# Nanobody design against an Acuticoccus TfoX/Sxy family protein

The target is a TfoX/Sxy family protein from Acuticoccus, or possibly one domain of it.

Target sequence: MTEADVRELFAPVTPVTVRRMFGGLGVYGEAGIFALVAHGELFMKVDGETRDAFEAAGSTPFVYDGSGKTVTMPYMRLPAEAFDDEERLVAFTRLALAAAARAPARPRRSARGAR

Starting nanobody (VHH): QVQLVESGGGSVQAGGSLRLSCAASGTTLSNWDVGWFRQAPGKEREGVAALITLIDKSYYADSVKGRFTVSLDNAKNTVYLQMNSLKPEDTALYYCAAVSSKEFDGMPEEAFDYWGQGTQVTVSA

Modelled complex:
């Protein structure tokens, strides 16, 4: 999934900014990052209020694993139904935007002195 | 209070190697995620490498994969970026950044709470 694919997918839903990250893409709305692309798959930001809706749709969390340990990230795969159903895409996107809005703001920074 | 100090930058000819250091104080990096970023003149800052210390797993930008290696020395509380086969395109100000693993929520530069001042790397043809 490329930057162009991300822009095309969200064009009818919400304005997005796409930024390159370590081996992937970050997808940003007005409240900050709400989705990411890793290994060609799209993951939507979740929290305790929204996770169940993604699980009910058969989604799975984004994880990092290594050395016999796992770190589960607060992102879940966009359910496959959303790629062919704009109403479902809008619904999951609104959940991710809401989760991003509840997360603490982390403004973008240039190099600075200690805070 | 957490502080990060980069060192090890300098000038080198293309094909050369440098090792950058990010020494931390005010915390122990073994439960933190650390990223290396760089910014060339006139360009946006970009992620270069990241280390998820809890699982000892690293990630790299495609442009540096196979040439750069990130590692942690727990005893010195220092993260290293080993840069081999350097190219003029690697010329940039390099920053380390860190976030507690309990607070890490992704890979964007906004996920990192603490940043160093940067160290300059210059690679001449």
């Amino acid at each position: 999934m490329t930057e162009a694919d991300v822009r095309e997918l969200f064009a009818p839903v919400t304005p997005v900014t796409v930024r390159r990250m370590f081996g992937g893409l970050g997808v940003y709305g007005e409240a900050g990052i709400f989705a990411l692309v890793a290994h060609g798959e799209l993951f939507m930001k979740v929290d305790g209020e929204t996770r169940d809706a993604f699980e009910a749709a058969g989604s799975t969390p984004f994880v990092y694993d290594g050395s016999g340990k796992t770190v589960t990230m607060p992102y879940m795969r966009l359910p496959a139904e959303a790629f062919d159903d704009e109403e479902r895409l809008v619904a999951f996107t609104r959940l991710a935007l809401a989760a991003a809005a509840r997360a603490p703001a982390r403004p973008r920074r240039s190099a600075r002195g200690a805070r | 209070q957490v502080q990060l100090v980069e060192s090890g930058g300098g000038s080198v000819q293309a094909g050369g190697s440098l090792r950058l250091s990010c020494a931390a104080s005010g915390t122990t990096l073994s439960n933190w995620d650390v990223g290396w970023f760089r910014q060339a003149p006139g360009k946006e800052r970009e992620g270069v490498a990241a280390l998820i210390t809890l699982i000892d797993k690293s990630y790299y930008a495609d442009s540096v994969k196979g040439r750069f290696t990130v590692s942690l020395d727990n005893a010195k509380n220092t993260v290293y970026l080993q840069m081999n086969s350097l190219k003029p395109e690697d010329t940039a100000l390099y920053y380390c950044a860190a976030v507690s693993s309990k607070e890490f929520d992704g890979m964007p530069e906004e996920a990192f709470d603490y940043w160093g001042q940067g160290t300059q790397v210059t690679v001449s043809a």

The target site combines strand residues (R19, Y28, I33, Y64 to G66, K69 to V71, Y75) with loop residues (M21 to G23, S67, M73, P74, R106 to R109, A111). Numbering runs sequentially along each chain, without an antibody scheme.

All structures and binding changes here are computed predictions, not experimental observations. Every replacement is in the nanobody, and each variant is built on and compared with the baseline, the best design so far. The first baseline is the starting nanobody, which cannot be placed reliably on the target.

## E103->V and D113->H

With E103->V and D113->H in CDR3, predicted affinity decreases. Two negative charges are removed, but neither design docks reliably, so contacts cannot explain the loss.

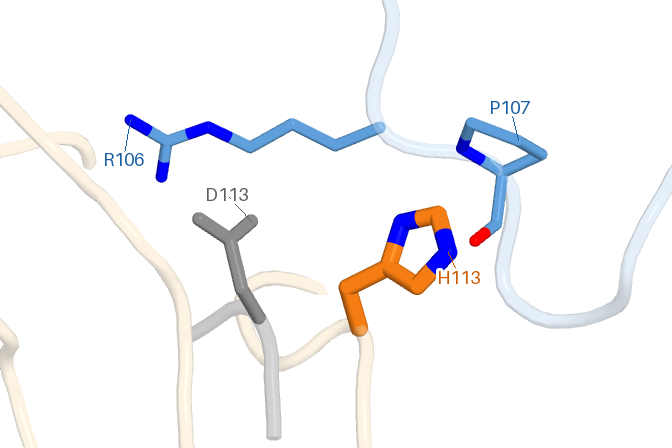
D113->H near target R106 and P107, with the old side chain gray, the new one orange and target residues blue. Each close-up shows one of several predicted models, with close polar atoms joined by dashes; some don't hold up in repeat predictions, and the text doesn't count them.

## L54->S and I55->F

Computed binding goes down with L54->S and I55->F. Neighbouring aliphatic side chains in CDR2 become a small hydroxyl and an aromatic ring, and the binding position remains uncertain.

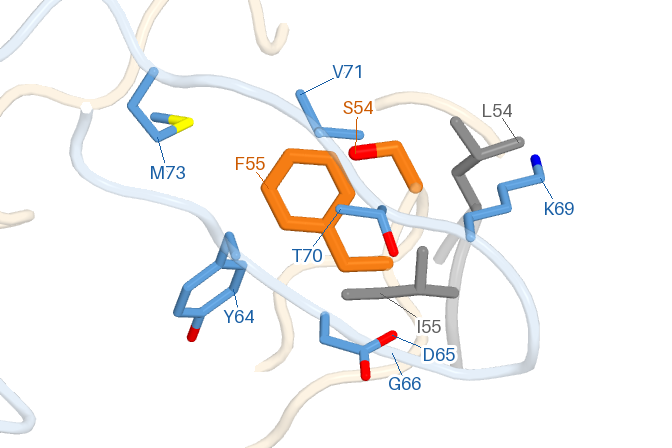
L54->S and I55->F with target Y64, K69 and V71.

## G35->S

G35->S in CDR1 is predicted to diminish binding. Serine adds bulk and restricts the backbone relative to glycine, though there is no dependable structure to show whether either matters.

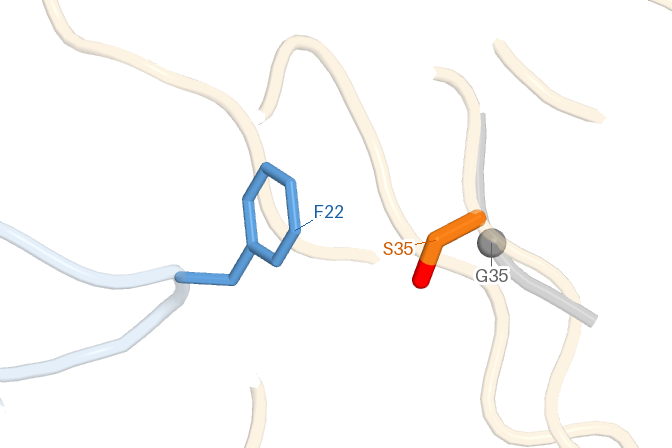
G35->S beside target F22.

## I55->T and F104->M

Pairing I55->T in CDR2 with F104->M in CDR3 makes the modelled interaction weaker. One position becomes more polar and the other trades a ring for a flexible chain, with no trustworthy contacts to separate their effects.

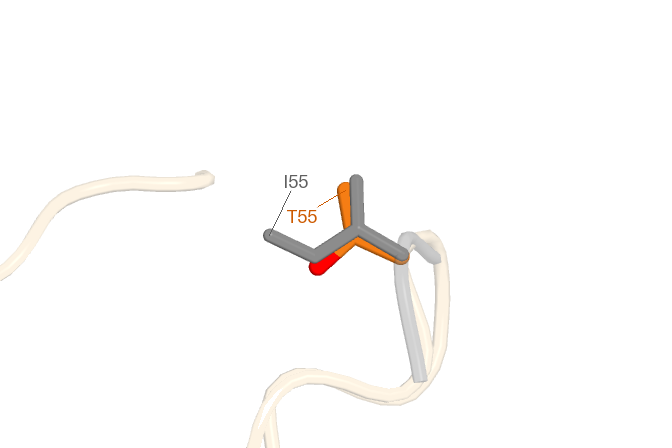
I55->T, with the old binder overlaid on the new pose and no target residue close enough to draw.

## I55->R, A111->V and D113->G

For I55->R in CDR2 with A111->V and D113->G in CDR3, predicted affinity decreases. The nanobody becomes more positive, which may suit an arginine-rich site poorly, but its placement is unresolved.

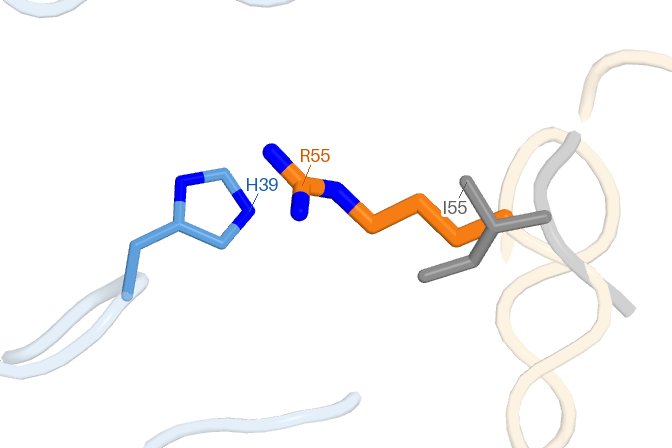
I55->R near target H39, with the old binder overlaid on the new pose.

## P108->K and E109->D

P108->K and E109->D together send computed binding down. CDR3 exchanges a rigid proline for a positive charge, and the acid beside it is shortened. No reliable interface emerges.

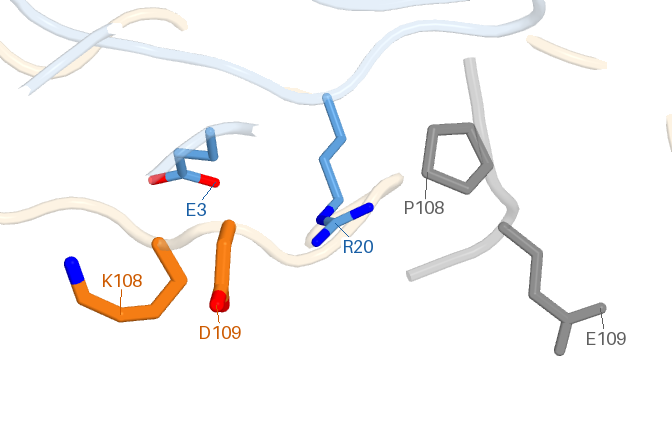
P108->K and E109->D near target E3 and R20, with the old binder overlaid on the new pose.

## F104->Y and M107->E

The modelled interaction gets weaker with F104->Y and M107->E. Both make hydrophobic CDR3 positions more polar, which could raise the cost of burying them, although the docking is too uncertain to tell.

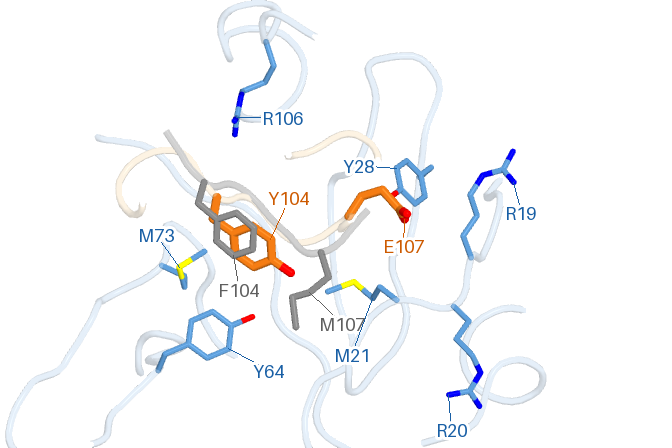
F104->Y and M107->E near target M21, Y64 and M73, with the old binder overlaid on the new pose.

## F104->W, A111->I and D113->V

F104->W, A111->I and D113->V are predicted to diminish binding. This added hydrophobic bulk in CDR3 yields no settled complex.

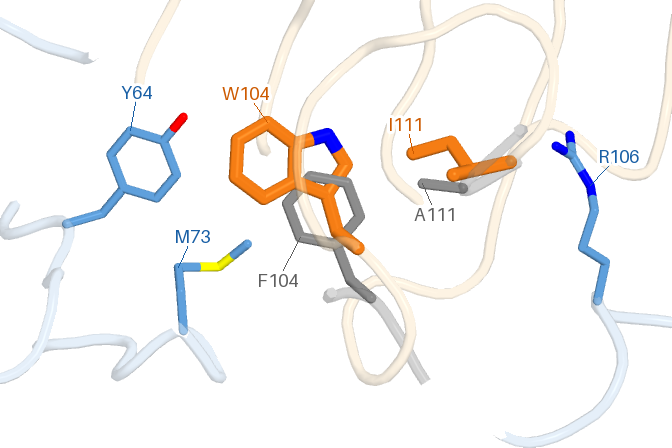
F104->W and A111->I with target Y64, M73 and R106.

## I55->L and D105->E

With I55->L in CDR2 and D105->E in CDR3, computed binding goes down. Both preserve chemical character while altering shape or reach, and no dependable contacts account for the result. The starting nanobody remains the baseline.

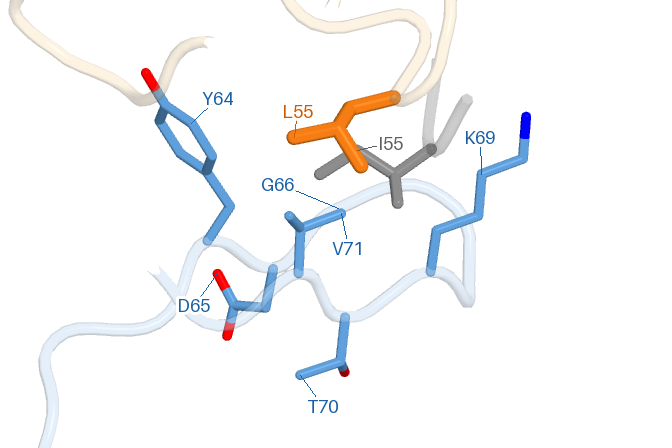
I55->L beside target Y64 to G66 and K69 to V71.

## P108->E

P108->E alone increases predicted affinity, and this variant becomes the baseline. The nanobody now has a defined position, with E108 in CDR3 resting against target I33.

Glutamate's methylene groups can lie against a hydrophobic side chain, while its charge may suit the generally basic site, although E108 shows no salt bridge. Simply removing proline may not suffice, since lysine here, accompanied by E109->D, brings no gain.

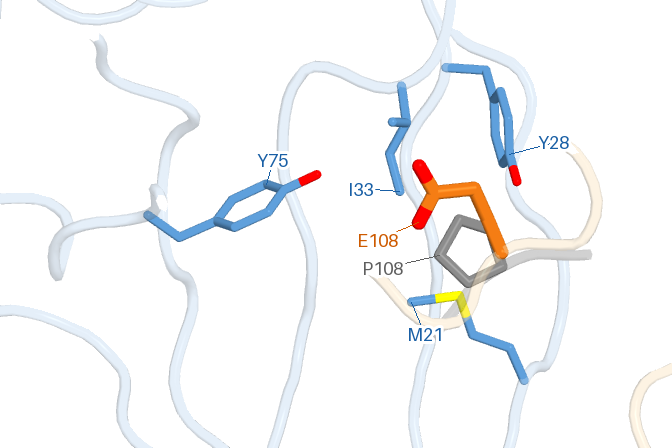
P108->E among target M21, Y28, I33 and Y75.

## I55->G, M107->R and Y114->R

Predicted affinity decreases sharply with I55->G, M107->R and Y114->R, so they are dropped. In the baseline, CDR2's I55 lies along target Y64, D65, G66 and K69, and its backbone hydrogen-bonds to target S67. In CDR3, M107 touches target F22 and Y64, while Y114 has no consistent partner.

The variant no longer docks reliably. Removing the isoleucine side chain and putting a charge in place of methionine could each disrupt hydrophobic packing.

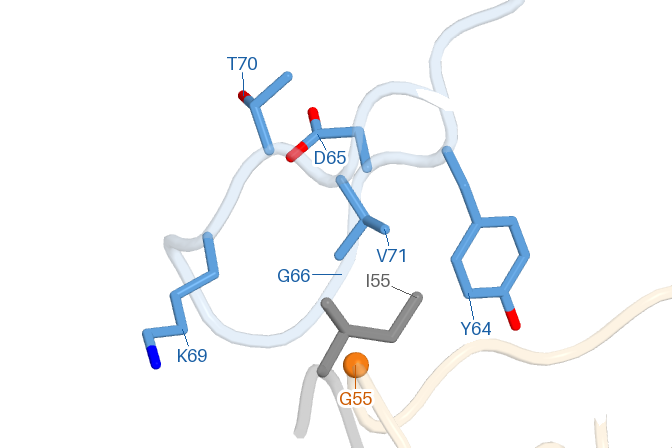
I55->G beside target Y64 to G66 and K69 to V71.

## I55->V, E103->D and E109->D

The combination of I55->V, E103->D and E109->D makes the modelled interaction weaker and is set aside. Each side chain loses one carbon, and the placement becomes uncertain.

In the baseline, E103 hydrogen-bonds to target R106 through the backbone, and E109 only grazes target R108. Trimming the extensively engaged I55 is a plausible cause, but it is not isolated.

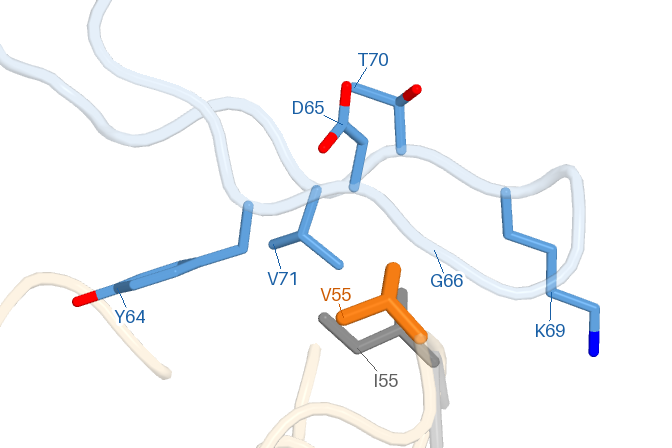
I55->V next to target Y64 to G66 and K69 to V71.

## L54->I and F104->M

Computed binding goes down with L54->I and F104->M, leaving the baseline unchanged. Beforehand, L54 leans on target K69, and F104 sits against target Y64, V71 and M73. Both replacements stay hydrophobic, yet the variant has no dependable pose, and the old contacts do not explain why.

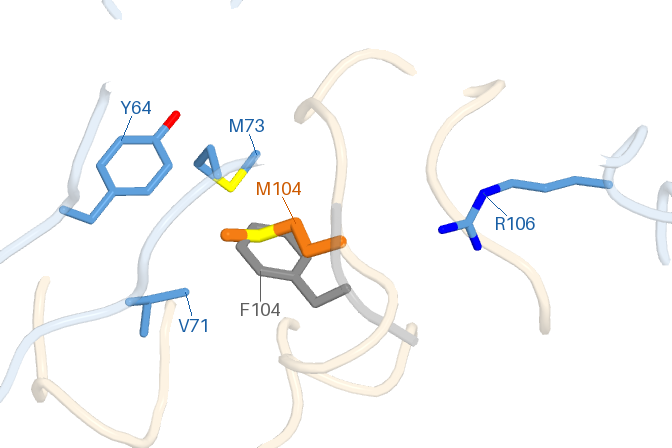
F104->M with target Y64, V71, M73 and R106.

## F104->M, D105->T and D113->N

F104->M, D105->T and D113->N are predicted to boost binding greatly, and all three enter the baseline. M104 keeps phenylalanine's contacts with target Y64 and M73 but gives up V71. T105 touches target P74, as the aspartate did.

Both D105 and D113 previously formed salt bridges with target R106. These disappear, and N113 instead hydrogen-bonds to that arginine and lies against it. Elsewhere, nanobody Y59 gains contact with target F22.

Neutral side chains may be cheaper to bury here, or may let CDR3 settle differently. No single replacement can take the credit, and F104->M also appears in two variants with weaker predicted binding.

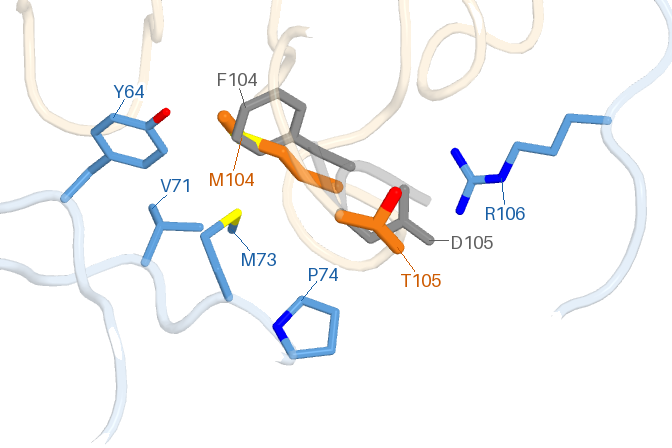
F104->M and D105->T with target Y64, M73, P74 and R106.

## D33->N and L54->I

With D33->N and L54->I, the modelled interaction gets stronger, and both are carried forward. Nanobody position 33, in CDR1, has no stable target contact before or after. I54 only brushes target K69 and V71, whereas leucine rested on K69.

The new contacts arise elsewhere: nanobody Y59 reaches target G23, and nanobody E108 reaches target M21. This suggests an indirect adjustment of the loops. Since L54->I earlier accompanies a loss, its effect may depend on context, or D33->N may supply the gain.

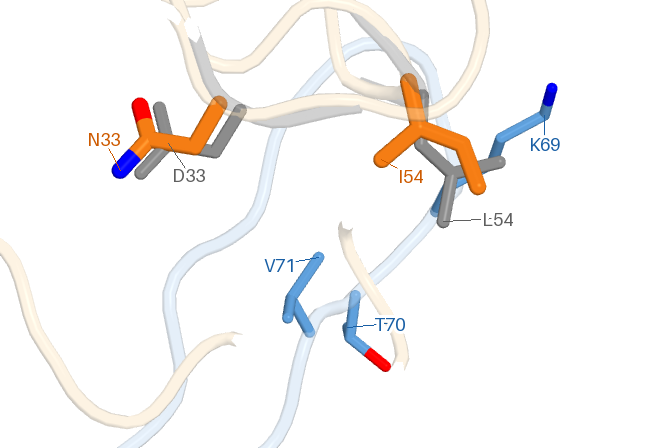
D33->N and L54->I with target K69, T70 and V71.

## Y59->N and M104->R

Y59->N and M104->R drive computed binding steeply down and are not kept. In the baseline, Y59 in CDR2 covers target F22, G23 and Y64, while M104 meets target Y64 and M73. A small amide and a charged chain are probably poor substitutes on this largely nonpolar surface, and the variant cannot be placed reliably.

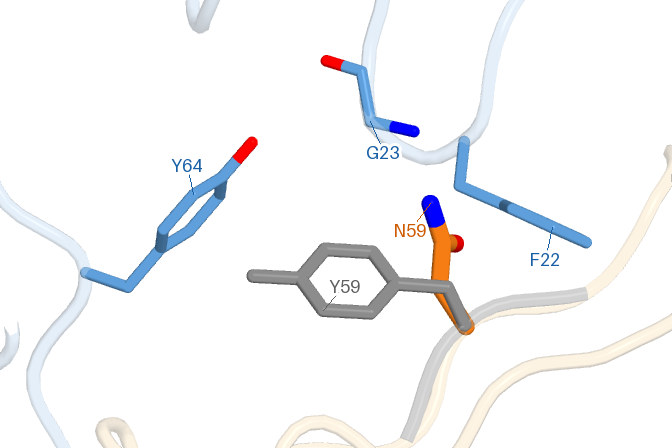
Y59->N near target F22, G23 and Y64, with the variant overlaid on the earlier design's pose.

## T105->S and E108->D

Predicted affinity decreases greatly with T105->S and E108->D, so the baseline stands. S105 still touches target P74, and D108 retains target I33 but loses M21.

The losses extend further: nanobody F37 leaves target F22, Y59 leaves target G23, and E110 loses its salt bridge with target R19. Charge is unchanged, so side-chain size and shape probably matter. The shorter acid may fail to seat CDR3, though threonine's missing methyl group could also contribute.

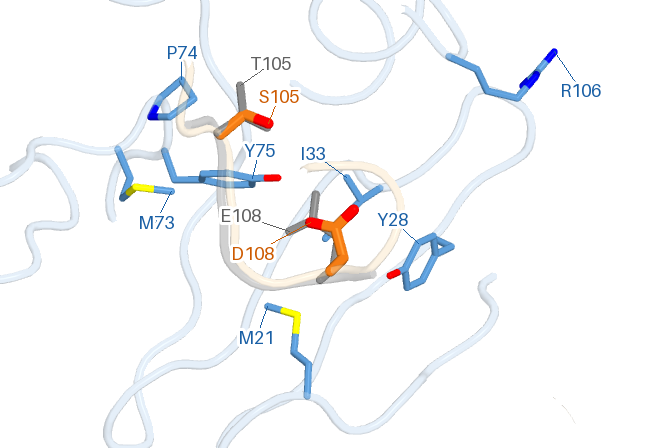
T105->S and E108->D with target M21, I33, P74 and Y75.

## I55->Y, E103->D and E110->D

The modelled interaction gets much weaker with I55->Y, E103->D and E110->D, and none is retained. Baseline I55 now also touches target T70, and E103 keeps its backbone hydrogen bond to target R106. E110 in CDR3 forms a salt bridge with target R19 and both hydrogen-bonds to and rests against target Y28.

No reliable pose survives. Aspartate may be too short to serve both of E110's partners, and tyrosine may not fit where isoleucine does.

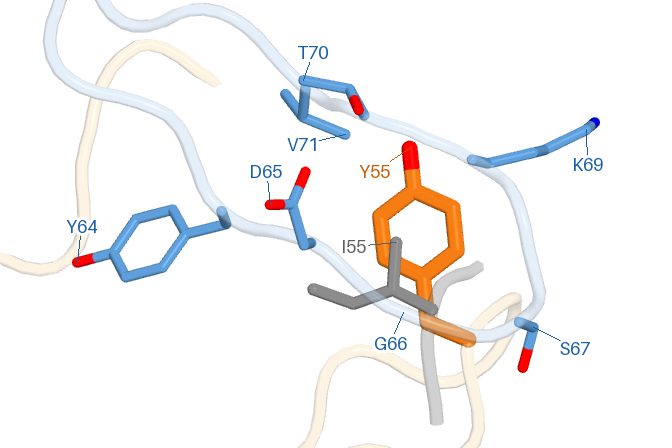
I55->Y alongside target Y64 to S67 and K69 to V71.

## I55->R, D56->I and G106->V

I55->R, D56->I and G106->V are predicted to diminish binding severely and are discarded. In the baseline, D56 in CDR2 just grazes target S67, and G106 in CDR3 lightly meets target Y64 and M73.

The docking becomes uncertain. Arginine would bring a positive charge near target K69, and valine could crowd the space around nanobody position 106, but neither explanation is tested separately.

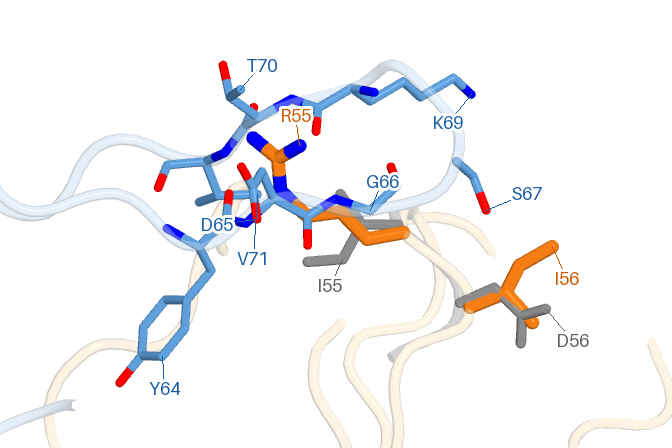
I55->R and D56->I near target Y64 to S67 and K69, with the variant overlaid on the earlier design's pose.

## The best design

The best design overall carries D33->N, L54->I, F104->M, D105->T, P108->E and D113->N. Its predicted affinity is far higher than the starting nanobody's, and its interface is modelled with confidence.

Final sequence: QVQLVESGGGSVQAGGSLRLSCAASGTTLSNWNVGWFRQAPGKEREGVAALITIIDKSYYADSVKGRFTVSLDNAKNTVYLQMNSLKPEDTALYYCAAVSSKEMTGMEEEAFNYWGQGTQVTVSA

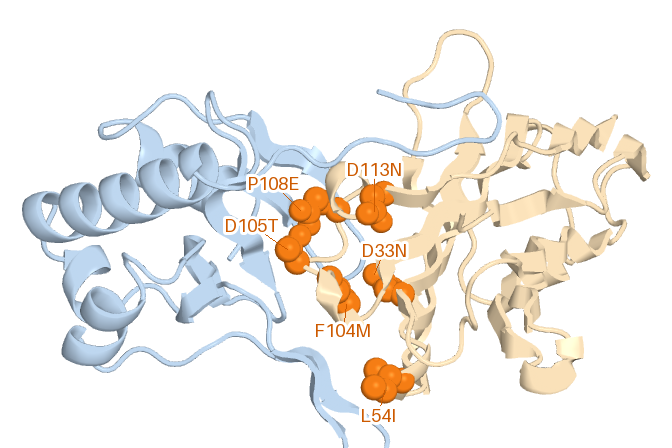
The whole final complex, with the target pale blue, the nanobody pale orange and side chains that differ from the start as orange spheres.

## What this target wants from a binder

The predictions favor hydrophobic and aromatic coverage of target F22 and Y64. Nanobody framework residue F37 and CDR2 residue A50 meet F22, I52 meets Y64, and Y59 and M107 touch both. M104 adds contact with target Y64 and M73, while isoleucine at nanobody position 55 follows the target stretch from Y64 to T70. Every variant replacing I55 has weaker predicted binding, although each includes other changes.

In CDR3, the predictions favor full-length glutamates: E108 against target M21 and I33, and E110 reaching target R19 and Y28. Only P108->E has a benefit shown in isolation. Nanobody E103 contributes a backbone hydrogen bond to target R106, and T105 rests on target P74. Neutral residues at nanobody positions 105 and 113 are favored in combination with M104, so salt bridges to target R106 appear dispensable.

The modelled results argue against introducing charges at nanobody positions 55, 104 and 107, shrinking Y59, or shortening the interface glutamates. These cautions come from combined replacements, and even conservative substitutions need to be judged alongside the changes that accompany them.